# Mutating a minibinder against a fibronectin type III-like domain

The target is a fibronectin type III-like domain-containing protein from Streptomyces.

Target sequence: MDCPTHSSRCFDEARPAPSVARDTITAHLLVGNSGEREGETVVQLYVRDEAASVVRPVRQLVDLARVRLAPGESRSLAFSVPLERLQYTLPDGSRGFEASDITIQGAFAADDVRCHETVPAPAAIHP

Starting binder sequence: PYLKLKDKDGNEVEVPFKDLKPTSSIVEKKSDGTVIIKFEDKDGVIYYFESPVNGFFYLILIL

In silico complex, binder last:
Amino acid sequence: MDCPTHSSRCFDEARPAPSVARDTITAHLLVGNSGEREGETVVQLYVRDEAASVVRPVRQLVDLARVRLAPGESRSLAFSVPLERLQYTLPDGSRGFEASDITIQGAFAADDVRCHETVPAPAAIHP
Amino acid sequence: PYLKLKDKDGNEVEVPFKDLKPTSSIVEKKSDGTVIIKFEDKDGVIYYFESPVNGFFYLILIL
Repeated sequence: MDCPTHSSRCFDEARPAPSVARDTITAHLLVGNSGEREGETVVQLYVRDEAASVVRPVRQLVDLARVRLAPGESRSLAFSVPLERLQYTLPDGSRGFEASDITIQGAFAADDVRCHETVPAPAAIHP
Repeated sequence: PYLKLKDKDGNEVEVPFKDLKPTSSIVEKKSDGTVIIKFEDKDGVIYYFESPVNGFFYLILIL
């Protein structure tokens, strides 16, 4: 049995690809240590709304996990983030979310993005 | 489930996650800090991943 301390437990083979469902963003990341020394890092998940109507096209840090890996070790991390985490304040002061595509980024820091994938967000579209 | 990696010719390929050996190694560290990481599958076939920032850690979305 493998029970990681962060929200992820085990790799979800049924839905490995990043996706945006009705109320949840899911993504799986493989983090590994290809160096010769044990180390610790923080895996960060960012989301950017590619069709956002706001003038500042910012991405949001929506989850993270700290991992310690031995040399050569790799680990699968599952992230499941409520879609409400992407809501932002609209010009009229309400909370909302507008999207047609979502870019999901795996990173070790805000300026250290290591992988990304853009997926459709049909559940995030509000007529 | 799979990873998007590169073959020896630089072409993007989809590699089944379960076919990869659990080990990897750094084969190149570019001057801009980008690292090239080598993966090997169970048949001995070599694949590469370009990590855009220096360091020993890599991070790949599983698809």

All structures here are predictions, and the binding outcomes are computed from them rather than measured.

## 1. Y58F

In terms of predicted binding, Y58F makes the binder superior to the starting design. Position 58 lies in the binder's last strand. Like the tyrosine, Phe58 rests against target Leu30, Gly32 and Ser34 and shares a backbone hydrogen bond with Gly32. The only addition is next door, where binder Leu59 reaches target Cys115. The hydroxyl seems dispensable, though the contacts do little to explain the gain. This mutant becomes the current lead.

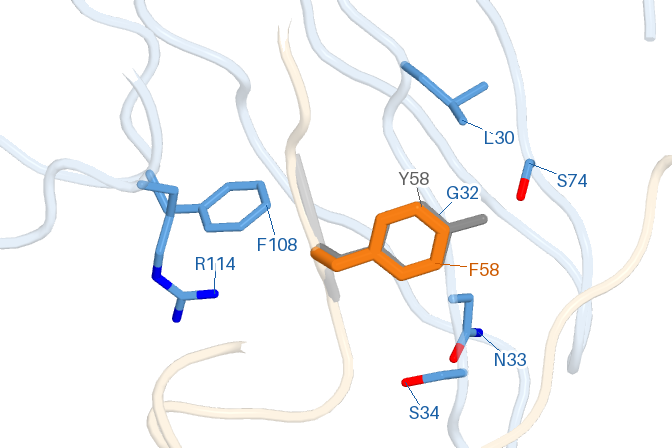
Y58F near target Leu30, Gly32 and Ser34, with the old side chain in gray, the new one in orange and target residues in blue. In every panel, a dashed line is a polar contact in that particular model; some don't hold up in repeat predictions, and the text doesn't count them.

## 2. L3G/F57Y/L59A/L61I

Where L3G/F57Y/L59A/L61I is made, predicted affinity slips. In the current lead's last strand, Phe57 sits among target Asn33, Gly39, Glu40, Thr41, Leu69 and Phe108, while binder Leu59 covers a patch including target Val31, Val43 and Ala107. The mutant shifts: its Tyr57 lies along target Gly32 to Ser34, Ala59 makes only a backbone hydrogen bond, and Ile61 hardly reaches the target. Gly3, in the binder's first strand, gives up a marginal contact. Lost nonpolar packing is a likely cause, but no single mutation can be blamed. None is kept.

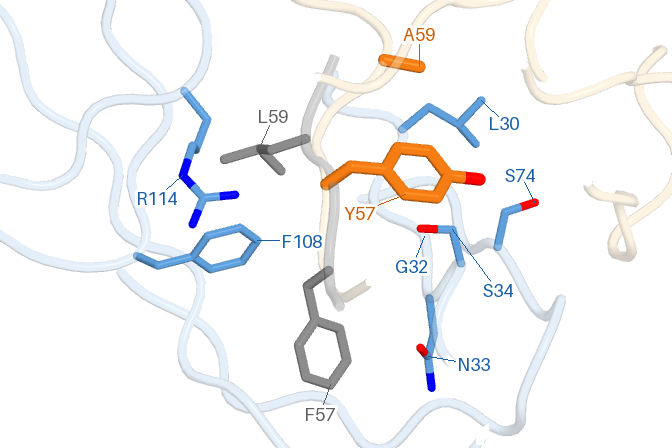
F57Y and L59A, with target Leu30, Gly32, Asn33, Ser34 and Phe108.

## 3. F57N

Against the current lead, F57N loses heavily on predicted affinity. The binder's phenyl ring, seated against target Thr41, Leu69 and Phe108, gives way to a small polar amide, and the binder can no longer be placed reliably on the target. This suggests that the ring anchors the complex. Phe57 stays.

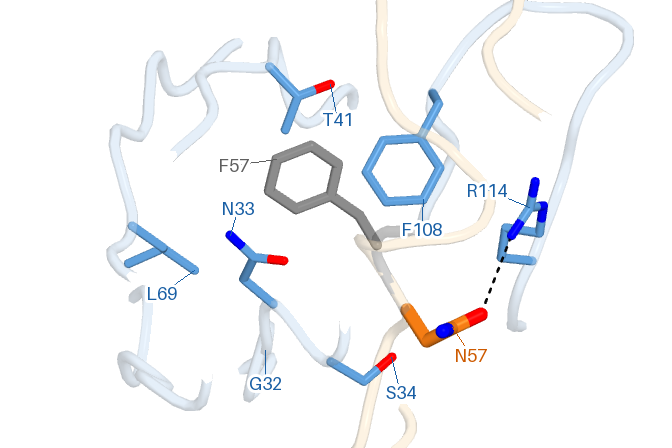
F57N, with target Asn33, Thr41, Leu69 and Phe108.

## 4. F17Y/T23D/P52K/F56G

When it comes to F17Y/T23D/P52K/F56G, modelled binding gets better. All four positions are in binder loops. Lys52 forms a hydrogen bond from its backbone to target Arg114, where proline only packed. Binder Gly56 keeps the backbone hydrogen bonds to target Ser34 and loses contact with Gly35. Binder Tyr17 still meets target Leu30 but leaves Phe11, and binder Asp23 only grazes target Gly72, as threonine did.

Binder Asn54 now touches target Phe108 and hydrogen-bonds to Asp112, although binder Phe57 loses its bond to target Arg114 and binder Phe58 leaves target Leu30. Removing a proline and adding a glycine may let this loop settle more comfortably, but the individual effects cannot be separated. All four mutations enter the current lead.

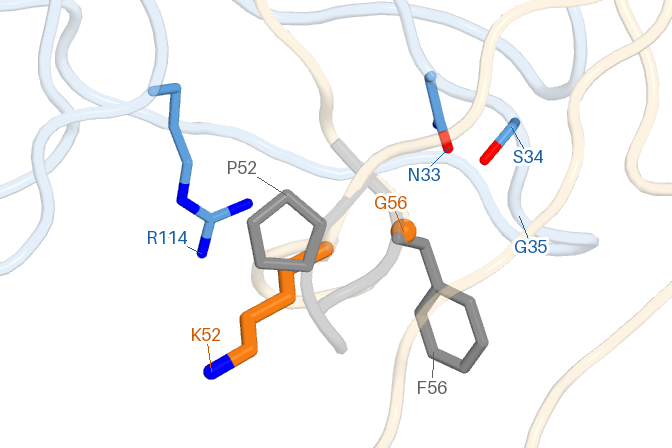
F56G and P52K, with target Asn33, Ser34, Gly35 and Arg114.

## 5. D23L/I26Y/F58V/L61Y

Once D23L/I26Y/F58V/L61Y is introduced, the binder is expected to bind far more loosely. Target Ser34 loses its packing against three binder strand positions: 26, 58 and the unchanged Ile37. Binder Tyr61 trades target His116 for Ile104. In the binder's loop, Leu23 makes only glancing contact, and Ser24 loses its backbone hydrogen bond with target Gly72. Uncovering target Ser34 plausibly contributes, though several things change at once. The current lead stands.

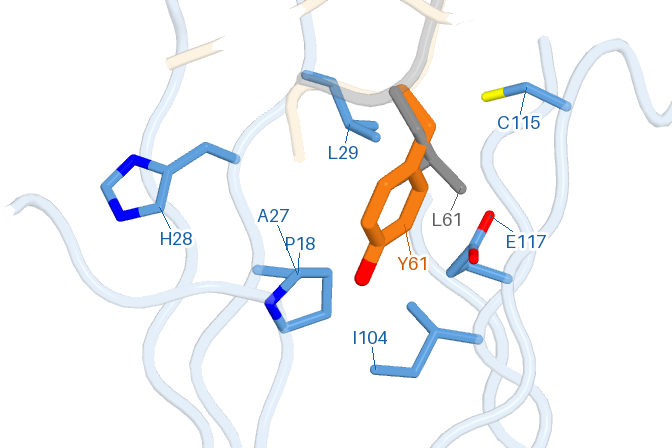
L61Y, with target Pro18, Leu29, Ile104, Cys115 and Glu117.

## 6. V35I

For binding the target, V35I is predicted to make the binder far inferior to the current lead. Val35, in the binder's fourth strand, has no stable target contact, and isoleucine merely brushes target Ser34. Binder Pro1 leaves target Pro16, while binder Phe58 and Leu63 gain contact with target Leu30 and Glu117, respectively. These small changes do not explain so large a loss; the extra carbon may disturb the binder's own packing. Val35 stays.

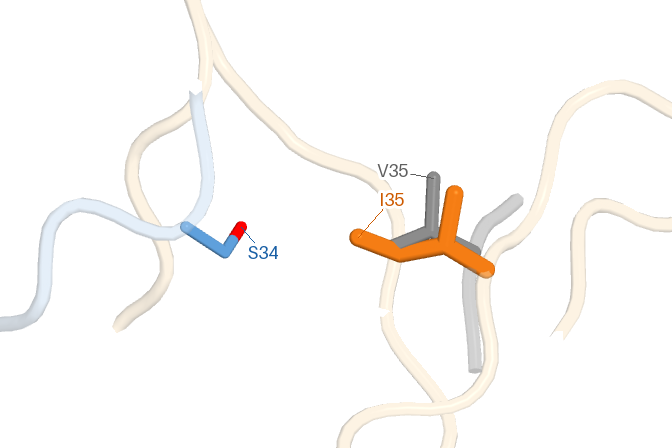
V35I, with target Ser34.

## 7. F58T

Where F58T is made, computed affinity falls steeply. Binder Thr58 keeps the backbone hydrogen bond with target Gly32 but loses the ring's packing on Gly32 and Ser34. The binder shifts, its Tyr17 leaving target Leu30 and its Ser24 exchanging target Gly72 for Tyr46 and Ala110. Threonine generally suits strands, so the likelier problem is that it lacks a broad, flat face to lay over these small target residues. Phe58 stays.

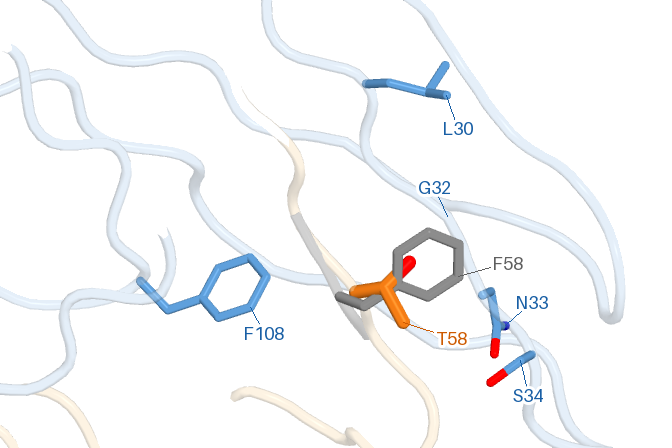
F58T, with target Leu30, Gly32, Asn33 and Ser34.

## 8. I60L

Against the current lead, I60L ties on predicted affinity. At this position in the binder's last strand, either isomer lies against target Leu30 and pairs with its backbone. Binder Tyr17 also reaches target Ser76, without evident benefit. The site appears to accept either branching pattern in an aliphatic side chain of this size. The current lead keeps Ile60.

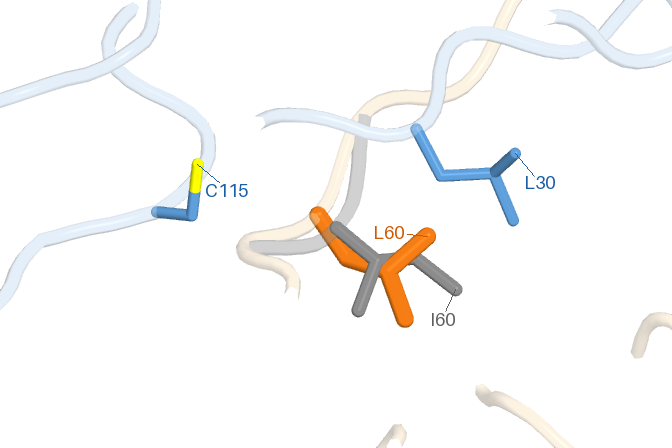
I60L, with target Leu30 and Cys115.

## 9. L59M

With L59M, modelled binding stays about where it was. From the binder's last strand, methionine covers much the same patch as leucine: target Val43, Gly106, Ala107, Phe108 and Arg114, with Cys115 in place of Val31. A flexible nonpolar chain of similar volume seems to fill this largely hydrophobic site equally well. The current lead keeps Leu59.

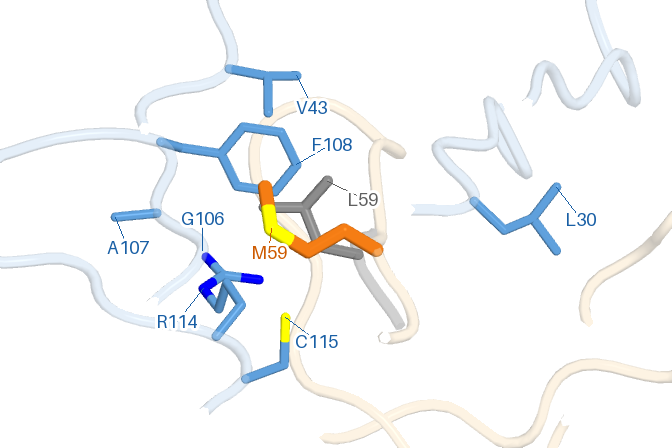
L59M, with target Val43, Gly106, Ala107, Phe108 and Cys115.

## 10. F57H

Once F57H is introduced, the binder is predicted to hold the target far more loosely. Binder His57 leaves the phenylalanine's pocket, instead making backbone hydrogen bonds to target Ser34 and touching Gly35 as the binder moves. Histidine is aromatic but smaller and more polar, so a ring alone appears insufficient beside target Leu69 and Phe108. The mutation is dropped.

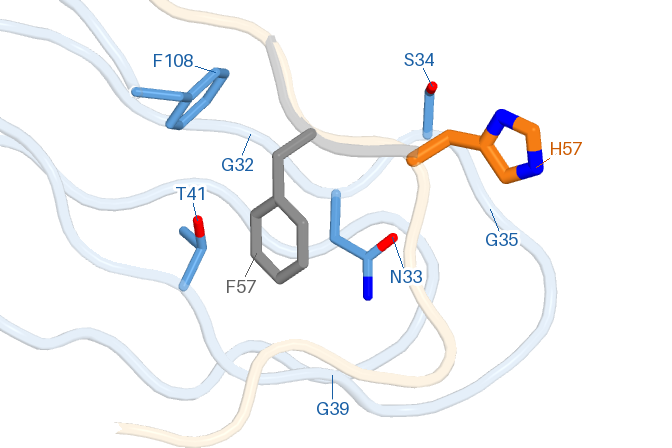
F57H, with target Ser34, Gly35, Thr41 and Phe108.

## 11. Y17F/I26V/K52P/G56S

In terms of expected binding, Y17F/I26V/K52P/G56S leaves the binder far inferior to the current lead. Binder Pro52 loses the hydrogen bond to target Arg114, and binder Asn54 comes off target Phe108. Binder Val26 and Ile37 both fail to pack on target Ser34, while binder Phe17 stays on target Leu30.

There are new contacts, including a backbone hydrogen bond between binder Ser56 and target Gly35, but they apparently do not compensate. Proline and serine restrict the backbone more than lysine and glycine, which fits the idea that this loop needs freedom, without isolating the cause. The set is not carried forward.

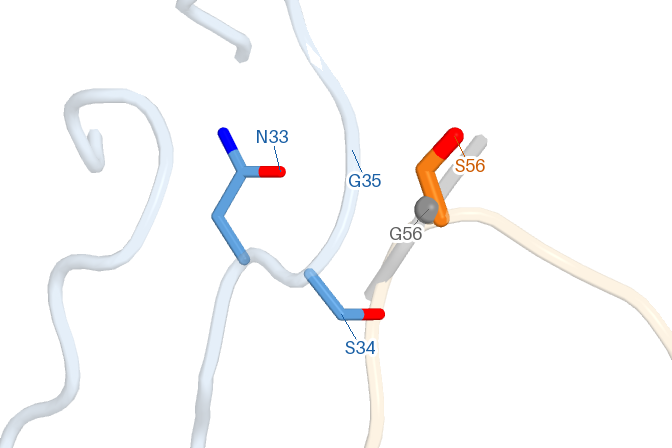
G56S, with target Asn33, Ser34 and Gly35.

## 12. S25E/I26V

Where S25E/I26V is made, predicted affinity is preserved. Both positions lie in the binder's third strand. Position 25 makes no lasting target contact as serine or glutamate, and the shorter Val26 still reaches target Ser34. Valine therefore seems adequate here, making it unlikely to be the sole cause of the loss in mutant 11. The current lead is unchanged.

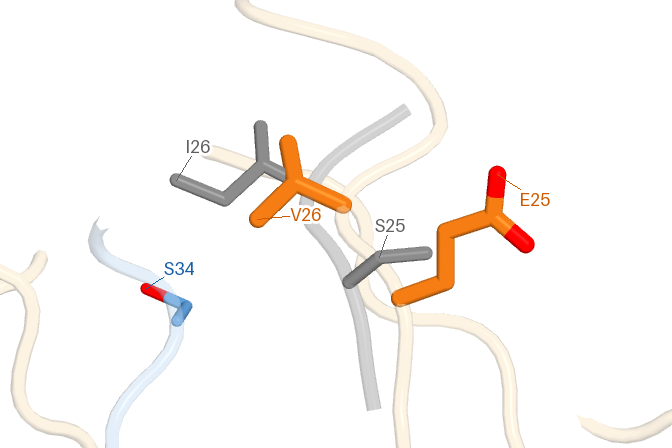
I26V and S25E, with target Ser34.

## 13. F57K

Against the current lead, F57K loses by a wide margin on computed affinity. No dependable bound arrangement emerges, so there are no new contacts to interpret. Although target Glu40 borders the site, a flexible, positively charged chain is presumably a poor substitute for the binder's flat nonpolar ring against target Leu69 and Phe108. Phe57 is retained.

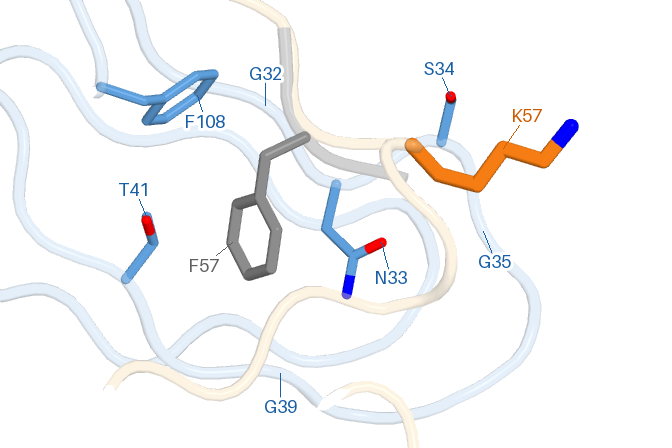
F57K, with target Asn33, Gly39, Thr41 and Phe108.

## 14. I60F

When it comes to I60F, predicted binding gets much worse. Binder Phe60 keeps the backbone hydrogen bond with target Leu30 but no longer packs against it. Binder Pro1, Ser24 and Ile26 lose their respective contacts with target Pro16, Gly72 and Ser34, and a new salt bridge from binder Lys4 to target Glu117 does not rescue the mutant. Since leucine is tolerated, the ring is probably too bulky or rigid here. Ile60 stays.

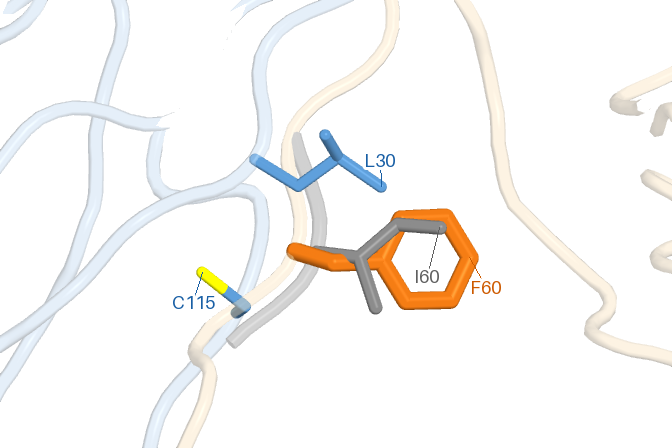
I60F, with target Leu30 and Cys115.

## 15. S25E/V35I

With S25E/V35I in place, the binder is expected to bind more loosely. Binder Glu25 stays clear of the target, and Ile35 again only skims target Ser34. Binder Phe58 loses its packing on that serine, and binder Lys52 comes close to target Arg114, bringing two positive charges together. Either change could hurt. Given its result alone, V35I is the likelier culprit, though the milder loss here is unexplained. Neither mutation is kept.

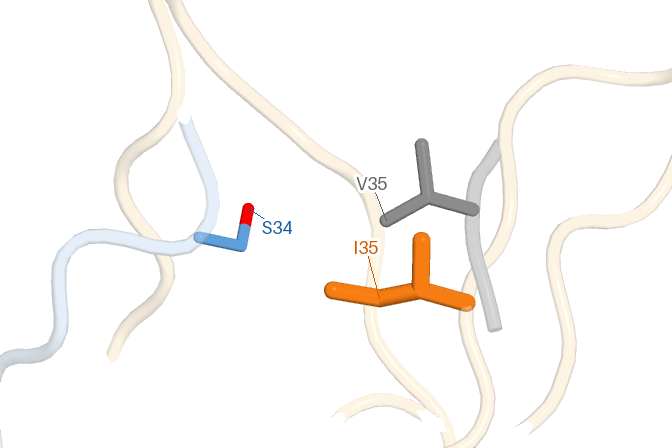
V35I, shown with target Ser34.

## 16. Y17R

As modelled, Y17R makes the binder inferior to the current lead at binding the target. This binder loop residue exchanges packing on target Leu30 for a hydrogen bond to Ser76, and binder Pro1 leaves target Pro16. An aromatic ring over the leucine appears to be worth more than the new polar contact. The mutation is dropped.

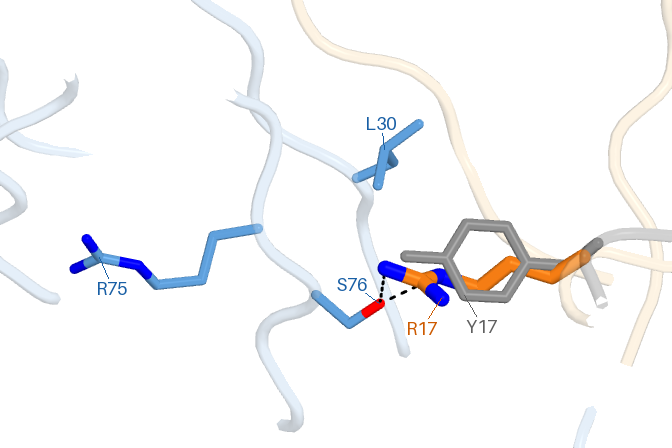
Y17R, with target Leu30, Arg75 and Ser76.

## 17. D23N/I26V

Where D23N/I26V is made, predicted affinity climbs. Binder Val26 maintains the packing on target Ser34. In the preceding loop, binder Asn23 lightly touches target Glu73 as well as Gly72, and binder Pro22 gains a backbone hydrogen bond with target Ser74. Removing a negative charge near a glutamate may let the loop draw closer. The tie in mutant 12 points toward D23N, but it is not tested alone. Both mutations enter the current lead.

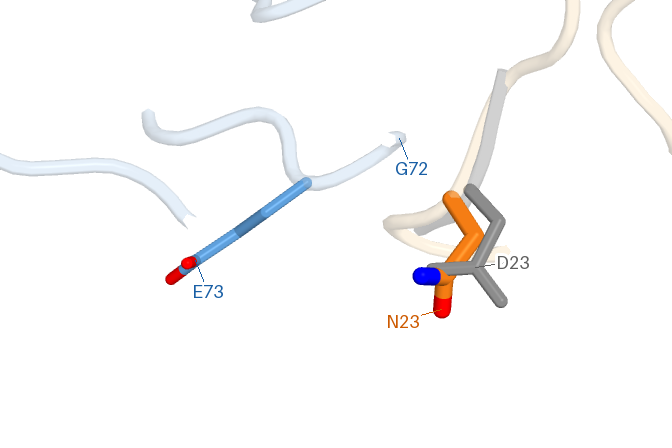
D23N, with target Gly72 and Glu73.

## 18. Y17F

Against the current lead, Y17F wins on predicted affinity. Restoring the binder's original loop residue keeps the packing on target Leu30 and adds Ser76. Without the hydroxyl, the ring may sit more snugly across both. Tyrosine arrives in a winning group in mutant 4, and its reversal belongs to a losing group in mutant 11, so a group's outcome can mislead about its members. This mutant becomes the current lead.

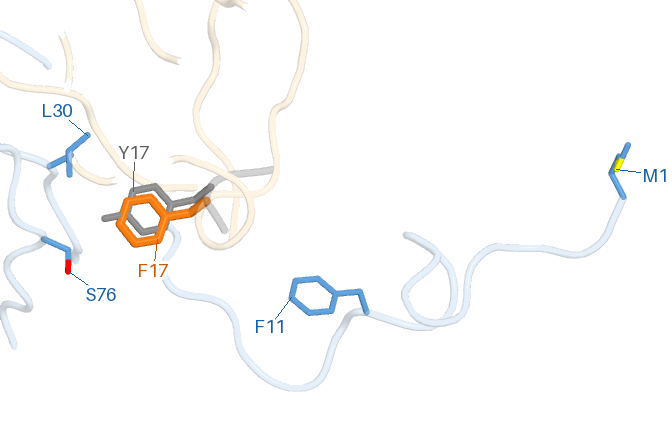
Y17F, with target Phe11, Leu30 and Ser76.

## 19. I62V

With I62V, computed binding gets much worse. Just past the binder's last strand, Val62 keeps the backbone hydrogen bond with target His28 and the packing on His28 and Leu29, but no longer reaches Leu30. Isoleucine's additional carbon appears important for covering that target leucine. Ile62 stays.

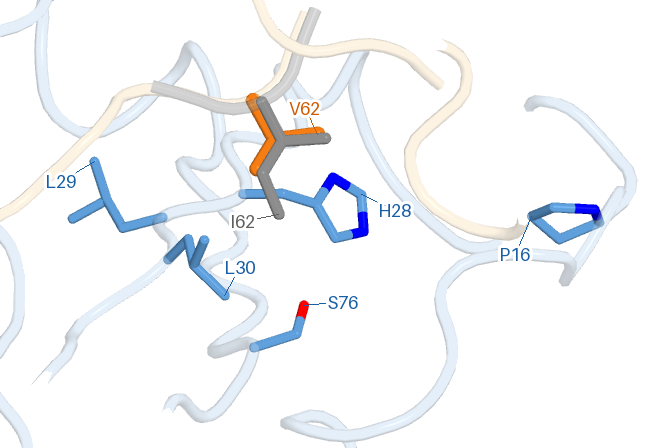
I62V, with target His28, Leu29 and Leu30.

## What the predictions favor

The best design is mutant 18, predicted to bind far better than the start. It carries T23N/I26V/P52K/F56G/Y58F.

Final binder sequence: PYLKLKDKDGNEVEVPFKDLKPNSSVVEKKSDGTVIIKFEDKDGVIYYFESKVNGGFFLILIL

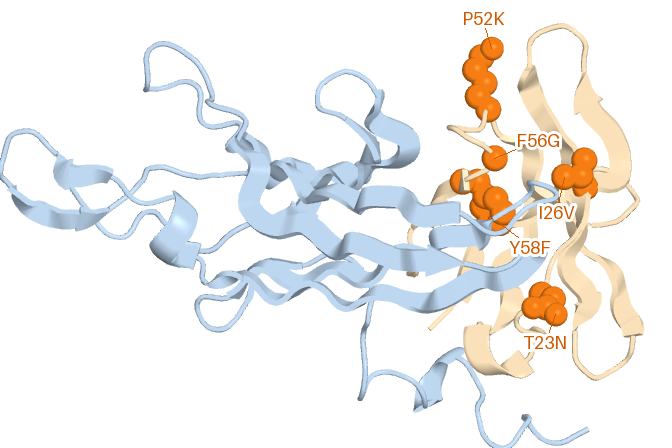
The final complex, with the target in pale blue, the binder in pale orange and side chains that differ from the start as orange spheres.

The predictions favor a binder strand paired along the target, with backbone hydrogen bonds from binder positions 56, 58, 60 and 62 to target Ser34, Gly32, Leu30 and His28. Side-chain fit matters too, since several poor mutants keep the backbone bond at the mutated position.

Binder position 57 favors phenylalanine in the pocket by target Leu69 and Phe108, and position 58 favors phenylalanine over target Gly32 and Ser34. Position 59 takes leucine or methionine, 60 takes isoleucine or leucine, and 62 prefers isoleucine. Binder Leu61 packs by target Leu29 and Cys115, but is changed only in groups. Around this strand, the models favor binder Phe17 on target Leu30 and valine or isoleucine at 26. A neutral Asn23 and a loop containing Lys52 and Gly56 have support only from combined mutations.

The changes to avoid in the binder are polar or charged residues at 57, small side chains at 58, phenylalanine at 60, valine at 62, arginine at 17, and isoleucine at 35, even though that position scarcely meets the target.